A small threonine, set in a helix among long charged side chains, marks this site on a CdiI immunity protein domain-containing protein. Glutamates dominate the surrounding surface, and a nearby loop presents a tyrosine. A helical minibinder of 66 residues was altered against this site, with every replacement made in the current lead. All structures and binding effects are model predictions, and experiments might show otherwise.

Target sequence: MSLTNQQVTAHEFLKELYDDDYFPDHVLDKGKAILLRLCERIEAERPADLAALYALTEAATEEFNDLEAEFEAAGSEIETVARETISEDFWFVASAYGFADADPEELVAAREW

Starting binder: NKRKEIKERLYPLYLYIMEAKGNVEEVKKRIEEAKREVGYDNLSDREKAAFDRVAKFALKRTKEAQ

The two are predicted to dock like this:
């Protein structure tokens, strides 16, 4: 499946984390895939309002919750830097799809990190 | 709560440090205050690395805001 949004296809998801050896690339690849699938779902479902958007971002946030154990198994963790970088990319996605009125806190409200 | 003690302390300190974004010298000052608050010199190597990672990130974000 290919995305059509050029801001999204040009964006370097989780860049700050890839640039830091503390975060293992193979787990980051899974995190990037979560965000790309979120973009695919937004393009396919075309959420009509914030409630529909938040349902999609809630599911993606819950996938990141599940990923925390894989960070830990690799000797890493979702800590302050990762928490902020992931949240910023959720905001980027919402903004790139025209939801500039989204609440950044709501996008990641389901996080356990 | 699954976070380690130092990690639970670092997020609120990061928020405090970043209240000064736009002023690199104040951010540096708040980083030094945070070091004293956590007892940086007595931290393990892993805990020091965790602090340093957050401090580096805060400075990078501050310079990007310039």
């Amino acid at each position: 499946m290919s995305l059509t949004n050029q801001q999204v296809t040009a964006h370097e998801f989780l860049k700050e984390l890839y640039d830091d050896d503390y975060f293992p690339d193979h787990v980051l690849d899974k995190g990037k895939a979560i965000l790309l699938r979120l973009c695919e779902r937004i393009e396919a479902e075309r959420p009509a309002d914030l409630a529909a958007l938040y349902a999609l971002t809630e599911a993606a946030t819950e996938e990141f919750n599940d990923l925390e154990a894989e960070f830990e198994a690799a000797g890493s963790e979702i800590e302050t830097v990762a928490r902020e970088t992931i949240s910023e990319d959720f905001w980027f996605v919402a903004s790139a799809y025209g939801f500039a009125d989204a609440d950044p806190e709501e996008l990641v409200a389901a996080r356990e990190w | 709560n699954k976070r380690k003690e130092i990690k639970e302390r670092l997020y609120p300190l990061y928020l405090y440090i970043m209240e000064a974004k736009g002023n690199v010298e104040e951010v540096k000052k708040r980083i030094e205050e945070a070091k004293r608050e956590v007892g940086y010199d007595n931290l393990s190597d892993r805990e020091k690395a965790a602090f340093d990672r957050v401090a580096k990130f805060a400075l990078k974000r501050t310079k990007e805001a310039q």

At the outset, the binder's first helix laid Tyr11 and Tyr14 against target Thr80. Its third helix supplied Arg53, Val54, Phe57, Lys60 and Arg61.

## Design 1: position 53

Arginine 53, which rested against target Tyr22, was changed to asparagine. After this replacement, predicted affinity was much lower. No reliable binding arrangement emerged. Asparagine probably lacked the reach and positive charge suited to this acidic region.

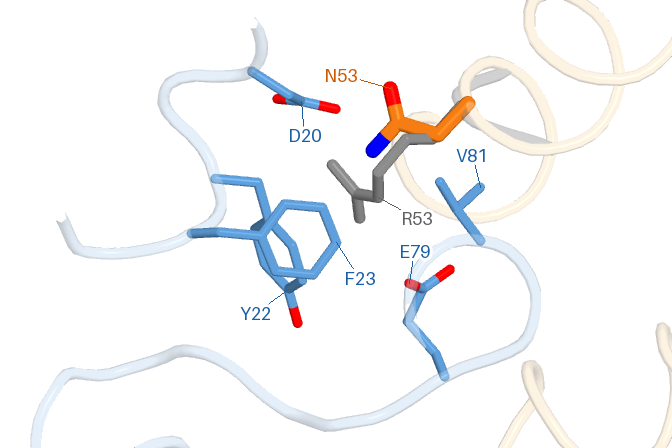
Arginine 53 to asparagine, overlaid on the earlier pose near target Tyr22 and Glu79, with the old side chain gray, the new one orange and target residues blue. Throughout, dashed lines are the polar contacts of just the one model drawn; the discussion ignores those that don't recur across predictions.

## Design 2: position 57

Phenylalanine 57, which lay against target Glu16, Val81 and Glu84, became arginine. In this binder, the replacement sharply reduced predicted binding. Arg57 formed salt bridges with target Glu16 and Glu88 and a hydrogen bond to Thr85, but binder Tyr11 and Tyr14 both lost their packing on target Thr80. That loss may have outweighed the favorable charge pairing.

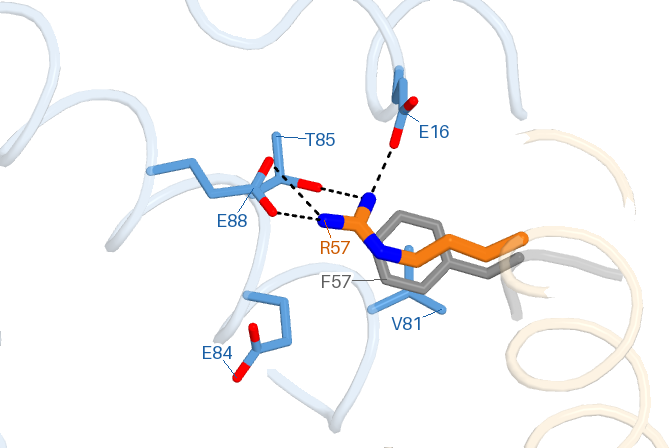
Phenylalanine 57 to arginine, with target Glu16, Val81, Glu84, Thr85 and Glu88.

## Design 3: position 53

Arginine 53, the neighbor of target Tyr22, was changed to tyrosine. Carrying this replacement, the binder was expected to attach far less firmly. Its placement became uncertain, suggesting that an aromatic ring could not stand in for a flexible, positive side chain.

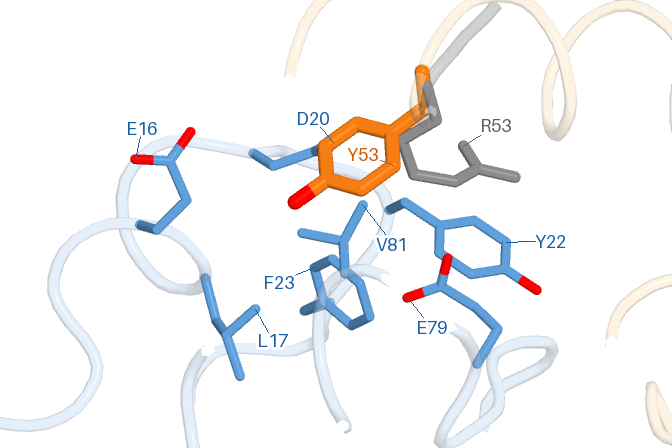
Arginine 53 to tyrosine, overlaid on the earlier pose near target Asp20, Tyr22 and Phe23.

## Design 4: position 54

Valine 54, in contact with target Thr80, became phenylalanine. Judged against the current lead, this conferred diminished predicted binding. Phe54 still met the threonine, but binder Tyr11 no longer did, as though the larger ring had crowded it away.

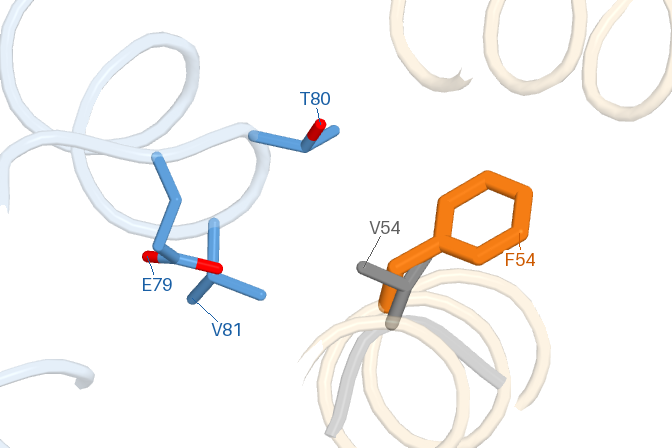
Valine 54 to phenylalanine, with target Glu79, Thr80 and Val81.

## Design 5: position 10

Leucine 10, which only grazed target Thr80, became phenylalanine. After the replacement, computed affinity was much lower. The ring made equally little contact, while new salt bridges joined binder Arg53 to target Glu77 and Glu79, and binder Lys60 to target Asp19. These contacts did not explain the decline.

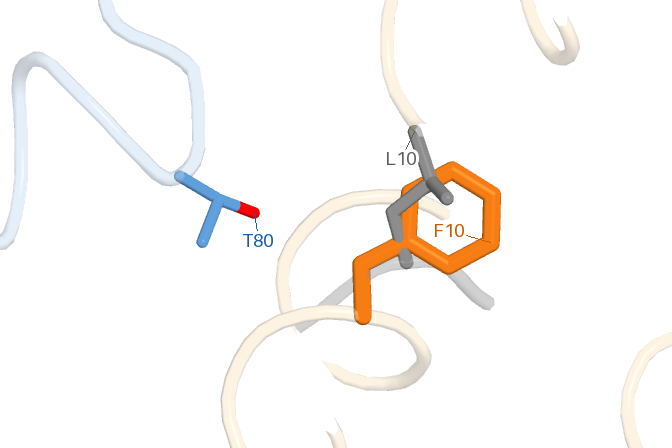
Leucine 10 to phenylalanine, beside target Thr80.

## Design 6: position 61

Arginine 61, which formed a salt bridge with target Glu88, was changed to alanine. In this binder, the replacement greatly reduced modelled binding, and the complex could not be placed reliably. Alanine cannot pair with a carboxylate, so the bridge had probably anchored this end of the third helix.

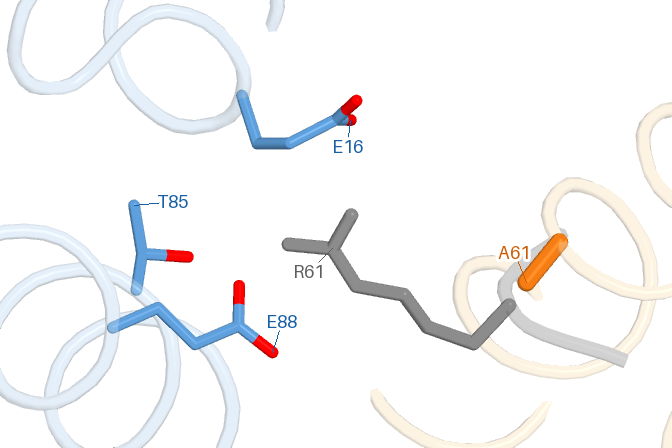
Arginine 61 to alanine, with target Glu16, Thr85 and Glu88.

## Design 7: positions 14, 54 and 57

This design changed tyrosine 14 to asparagine, valine 54 to isoleucine and phenylalanine 57 to tyrosine. Tyr14 had touched target Thr80 and Glu84, Val54 had touched Thr80, and Phe57 had met Glu16, Val81 and Glu84. Carrying these replacements, the binder was predicted to attach much less firmly. No dependable arrangement remained. Disturbed central packing was a plausible cause, though no single replacement could be blamed.

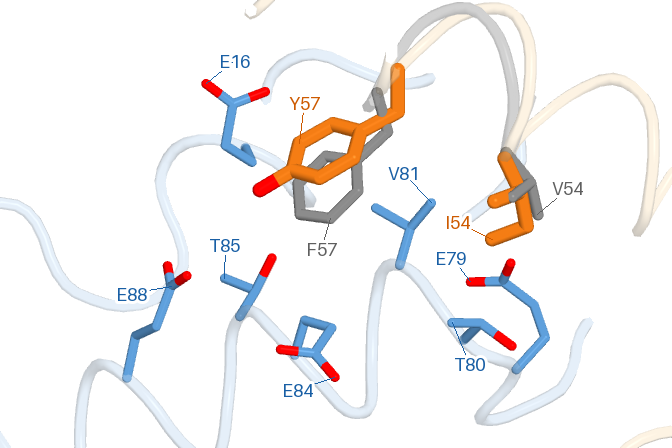
Valine 54 to isoleucine and phenylalanine 57 to tyrosine, with target Glu16, Thr80, Val81 and Glu84.

## Design 8: position 53

Arginine 53, lying against target Tyr22, became aspartate. Relative to the current lead, this conferred greatly diminished predicted binding. The binder's position was unresolved, perhaps because a short acidic side chain would be repelled by target Asp20 and Glu79.

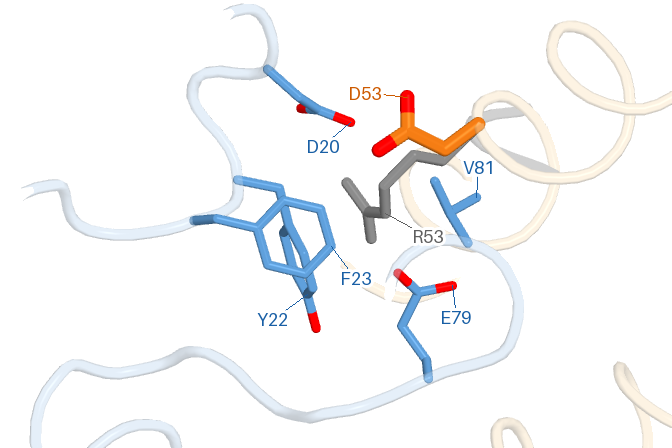
Arginine 53 to aspartate, with target Asp20, Tyr22 and Glu79.

## Design 9: positions 12, 21 and 54

This design changed proline 12 to arginine, lysine 21 to alanine and valine 54 to alanine. Only Val54 had made steady contact, with target Thr80. After these replacements, predicted affinity was higher, and the design became the current lead with all three retained.

Ala54 still touched the threonine, while Arg12 and Ala21 made no lasting contact. Salt bridges appeared from binder Glu8, Arg46 and Arg53 to target Arg83, Glu77 and Glu79, respectively. A smaller residue at 54 may have eased the fit, and removing proline may have steadied the first helix, but neither effect was isolated.

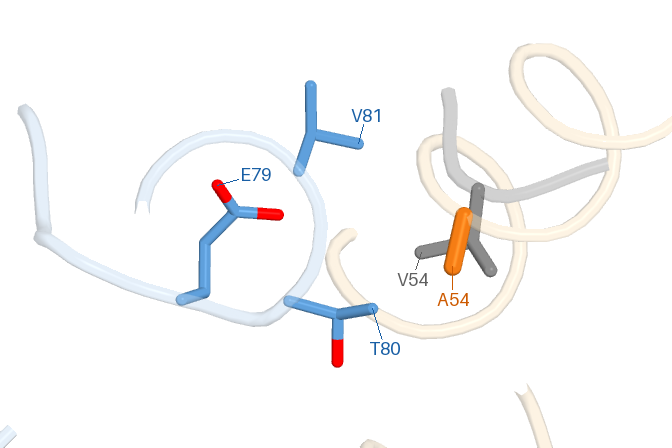
Valine 54 to alanine, with target Glu79, Thr80 and Val81.

## Design 10: position 11

Tyrosine 11 was changed to glutamate. It had packed against target Thr80, Arg83 and Glu84, also hydrogen bonding to the last. In this binder, the replacement reduced predicted binding. Glu11 hydrogen bonded to target Thr80 and paired with Arg83, but sat near the like charge of Glu84, and binder Glu8 lost its bridge to target Arg83. A neutral ring apparently suited these mixed charges better.

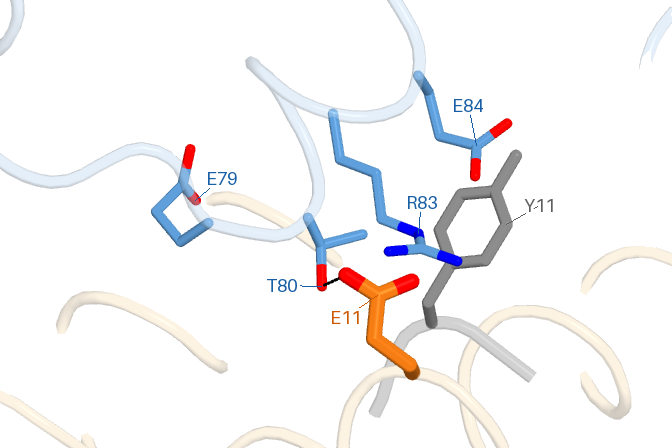
Tyrosine 11 to glutamate, with target Thr80, Arg83 and Glu84.

## Design 11: position 45

Aspartate 45, which had no regular contact with the target, became proline. Carrying this replacement, the binder was expected to attach about as firmly, and the current lead was kept. Pro45 also stayed clear of the target. Proline is often tolerated near the start of a helix, which may have applied here.

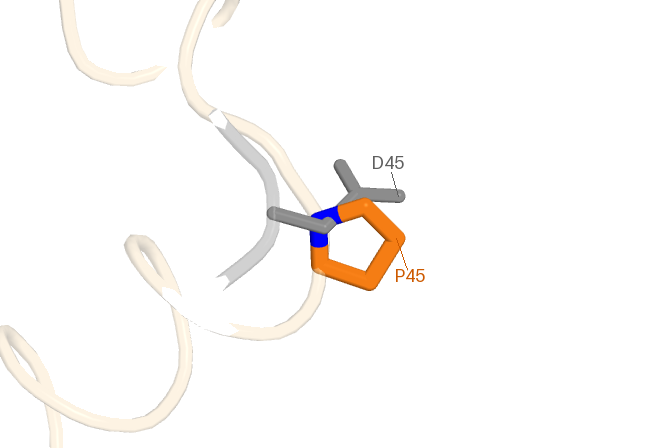
Aspartate 45 to proline, with no target residue close enough to be drawn.

## Design 12: positions 8, 15 and 50

This design changed glutamate 8 to arginine, leucine 15 to methionine and alanine 50 to lysine. Glu8 had paired with target Arg83, while Leu15 and Ala50 had brushed target Glu84 and Glu79, respectively. Against the current lead, the combination conferred greatly diminished computed binding. Lys50 bridged to target Glu77 and packed on Glu79, but Arg8 and Met15 held no steady contacts. Reversing the charge opposite target Arg83 may have been costly, although it was not tested alone.

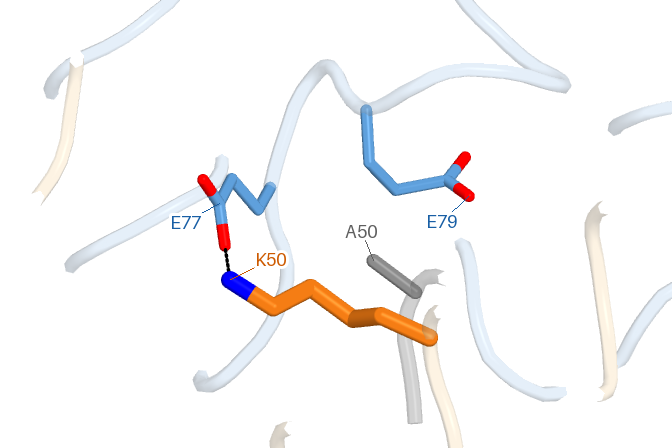
Alanine 50 to lysine, with target Glu77 and Glu79.

## Design 13: position 46

Arginine 46, salt-bridged to target Glu77, became glutamate. After this replacement, predicted affinity was about the same, and the current lead stood. Glu46 lay near the like charge of target Glu77, and binder Arg3 lost its bridge to target Glu72. These peripheral pairs seemingly contributed little, perhaps because water screens exposed charges.

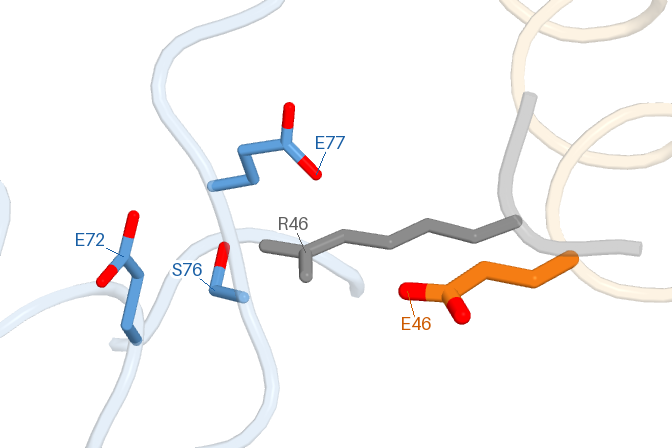
Arginine 46 to glutamate, with target Glu72, Ser76 and Glu77.

## Design 14: position 53

Arginine 53, which packed on target Tyr22 and paired with Glu79, became lysine. In this binder, the replacement reduced modelled binding. Lys53 paired instead with target Asp20 and lay against Tyr22, Phe23 and Val81, while binder Lys7 lost its bridge to target Glu77. Positive charge seemed sufficient to preserve a defined complex, but arginine's broad, flat tip probably fitted better.

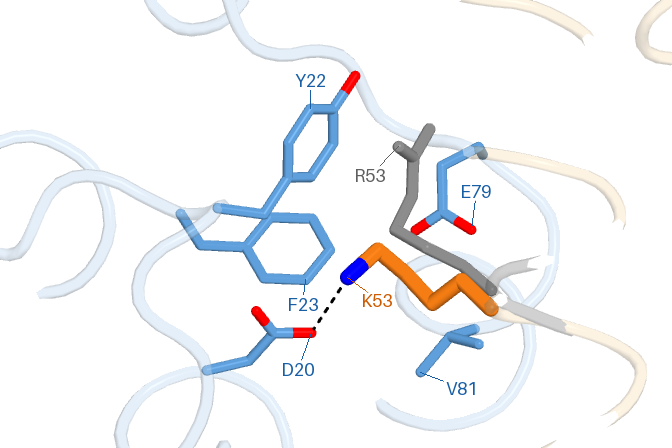
Arginine 53 to lysine, with target Asp20, Tyr22, Phe23, Glu79 and Val81.

## Design 15: positions 4, 53 and 57

This design changed lysine 4 to serine, arginine 53 to lysine and phenylalanine 57 to tyrosine. Lys4 had skimmed target Glu112, Arg53 had engaged Tyr22 and Glu79, and Phe57 had met Glu16, Val81 and Glu84. Carrying these replacements, the binder was predicted to attach far less firmly.

Ser4 made no stable contact, Lys53 again paired with target Asp20, and Tyr57 no longer packed on target Glu84. Binder Arg3 lost its bridges to target Glu72 and Glu77. The decline exceeded that with Lys53 alone, implicating one or both of the other replacements.

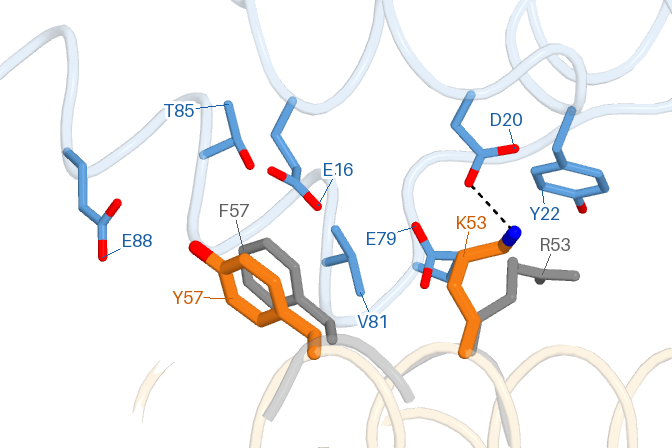
Arginine 53 to lysine and phenylalanine 57 to tyrosine, with target Glu16, Asp20, Tyr22 and Val81.

## Design 16: position 11

Tyrosine 11, which spanned target Thr80, Arg83 and Glu84, became arginine. Judged against the current lead, this conferred greatly diminished predicted binding. Arg11 packed only against target Arg83, bringing positive charges together. With either charge disfavored here, tyrosine's neutral packing surface and hydrogen bond were probably what the position needed.

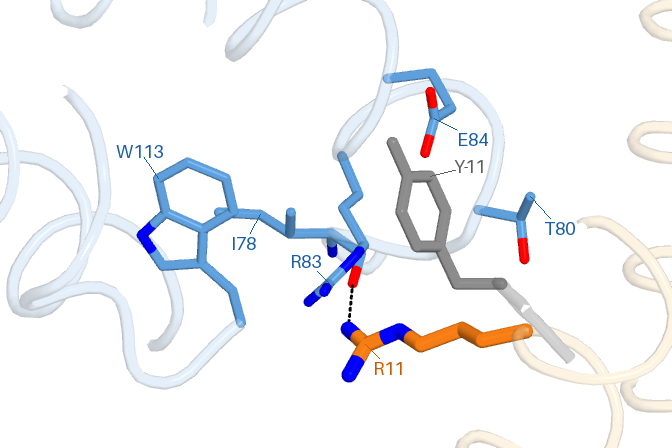
Tyrosine 11 to arginine, with target Thr80, Arg83 and Glu84.

## Design 17: position 57

Phenylalanine 57, resting on target Glu16, Val81 and Glu84, became arginine. After this replacement, predicted affinity was higher, and the design became the current lead. Arg57 preserved that packing and added salt bridges to target Glu16, Glu84 and Glu88. Binder Arg61 took over from Lys60 in pairing with target Glu16.

Unlike in design 2, the binder's tyrosines stayed on target Thr80. The replacements inherited from design 9 may have let arginine reach the acidic cluster without disturbing the central packing.

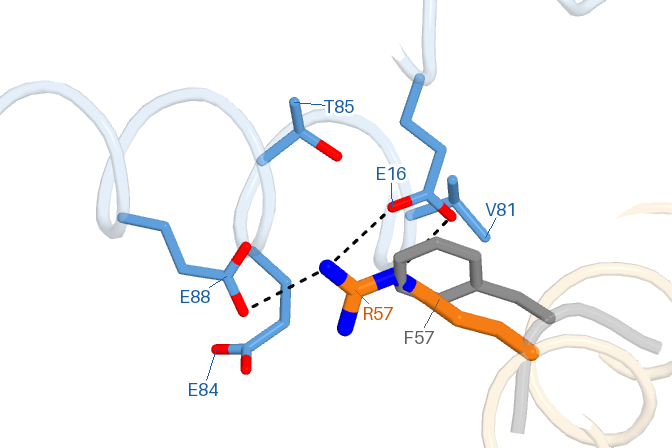
Phenylalanine 57 to arginine, with target Glu16, Val81, Glu84 and Glu88.

## Design 18: position 10

Leucine 10, in slight contact with target Thr80, became phenylalanine. In this binder, the replacement reduced predicted binding. Phe10 scarcely reached the threonine, and packing was lost between binder Tyr11 and target Thr80, and between binder Arg46 and target Glu77. As in design 5, the extra bulk added no direct contact, and it may have shifted neighboring side chains.

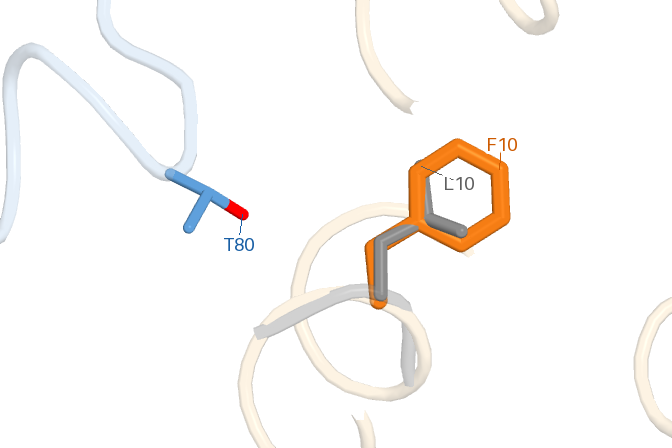
Leucine 10 to phenylalanine, beside target Thr80.

## The resulting binder

Design 17 was the best overall, with a confidently modelled interface and far stronger predicted binding than the starting binder. It carried proline 12 to arginine, lysine 21 to alanine, valine 54 to alanine and phenylalanine 57 to arginine.

Final binder: NKRKEIKERLYRLYLYIMEAAGNVEEVKKRIEEAKREVGYDNLSDREKAAFDRAAKRALKRTKEAQ

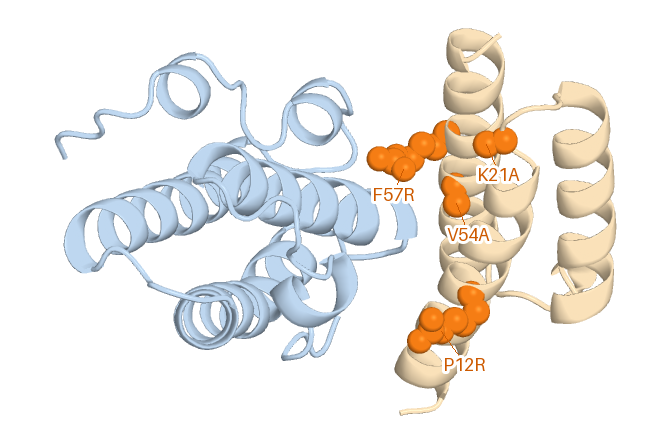
The final complex, with the target pale blue, the binder pale orange and side chains that differ from the start as orange spheres.

The predictions favored close packing around target Thr80, supplied by binder Tyr11, Tyr14 and a small residue at 54. Around this center, they favored long positive side chains: Arg53 against target Tyr22 and Glu79, Arg61 against Glu16 and Glu88, and Arg57 among Glu16, Glu84 and Glu88, provided the central packing survived. Binder Glu8 complemented target Arg83 and Arg111, though its contribution was not isolated. Binder Arg3, Lys7 and Arg46 met the acidic rim around target Glu77, where positions 45 and 46 tolerated change.

The predictions disfavored phenylalanine at 10 or 54, a charge of either sign at 11, alanine at 61 and every alternative tried at 53. On this acidic target, added salt bridges appeared useful only when the fit around Thr80 was preserved.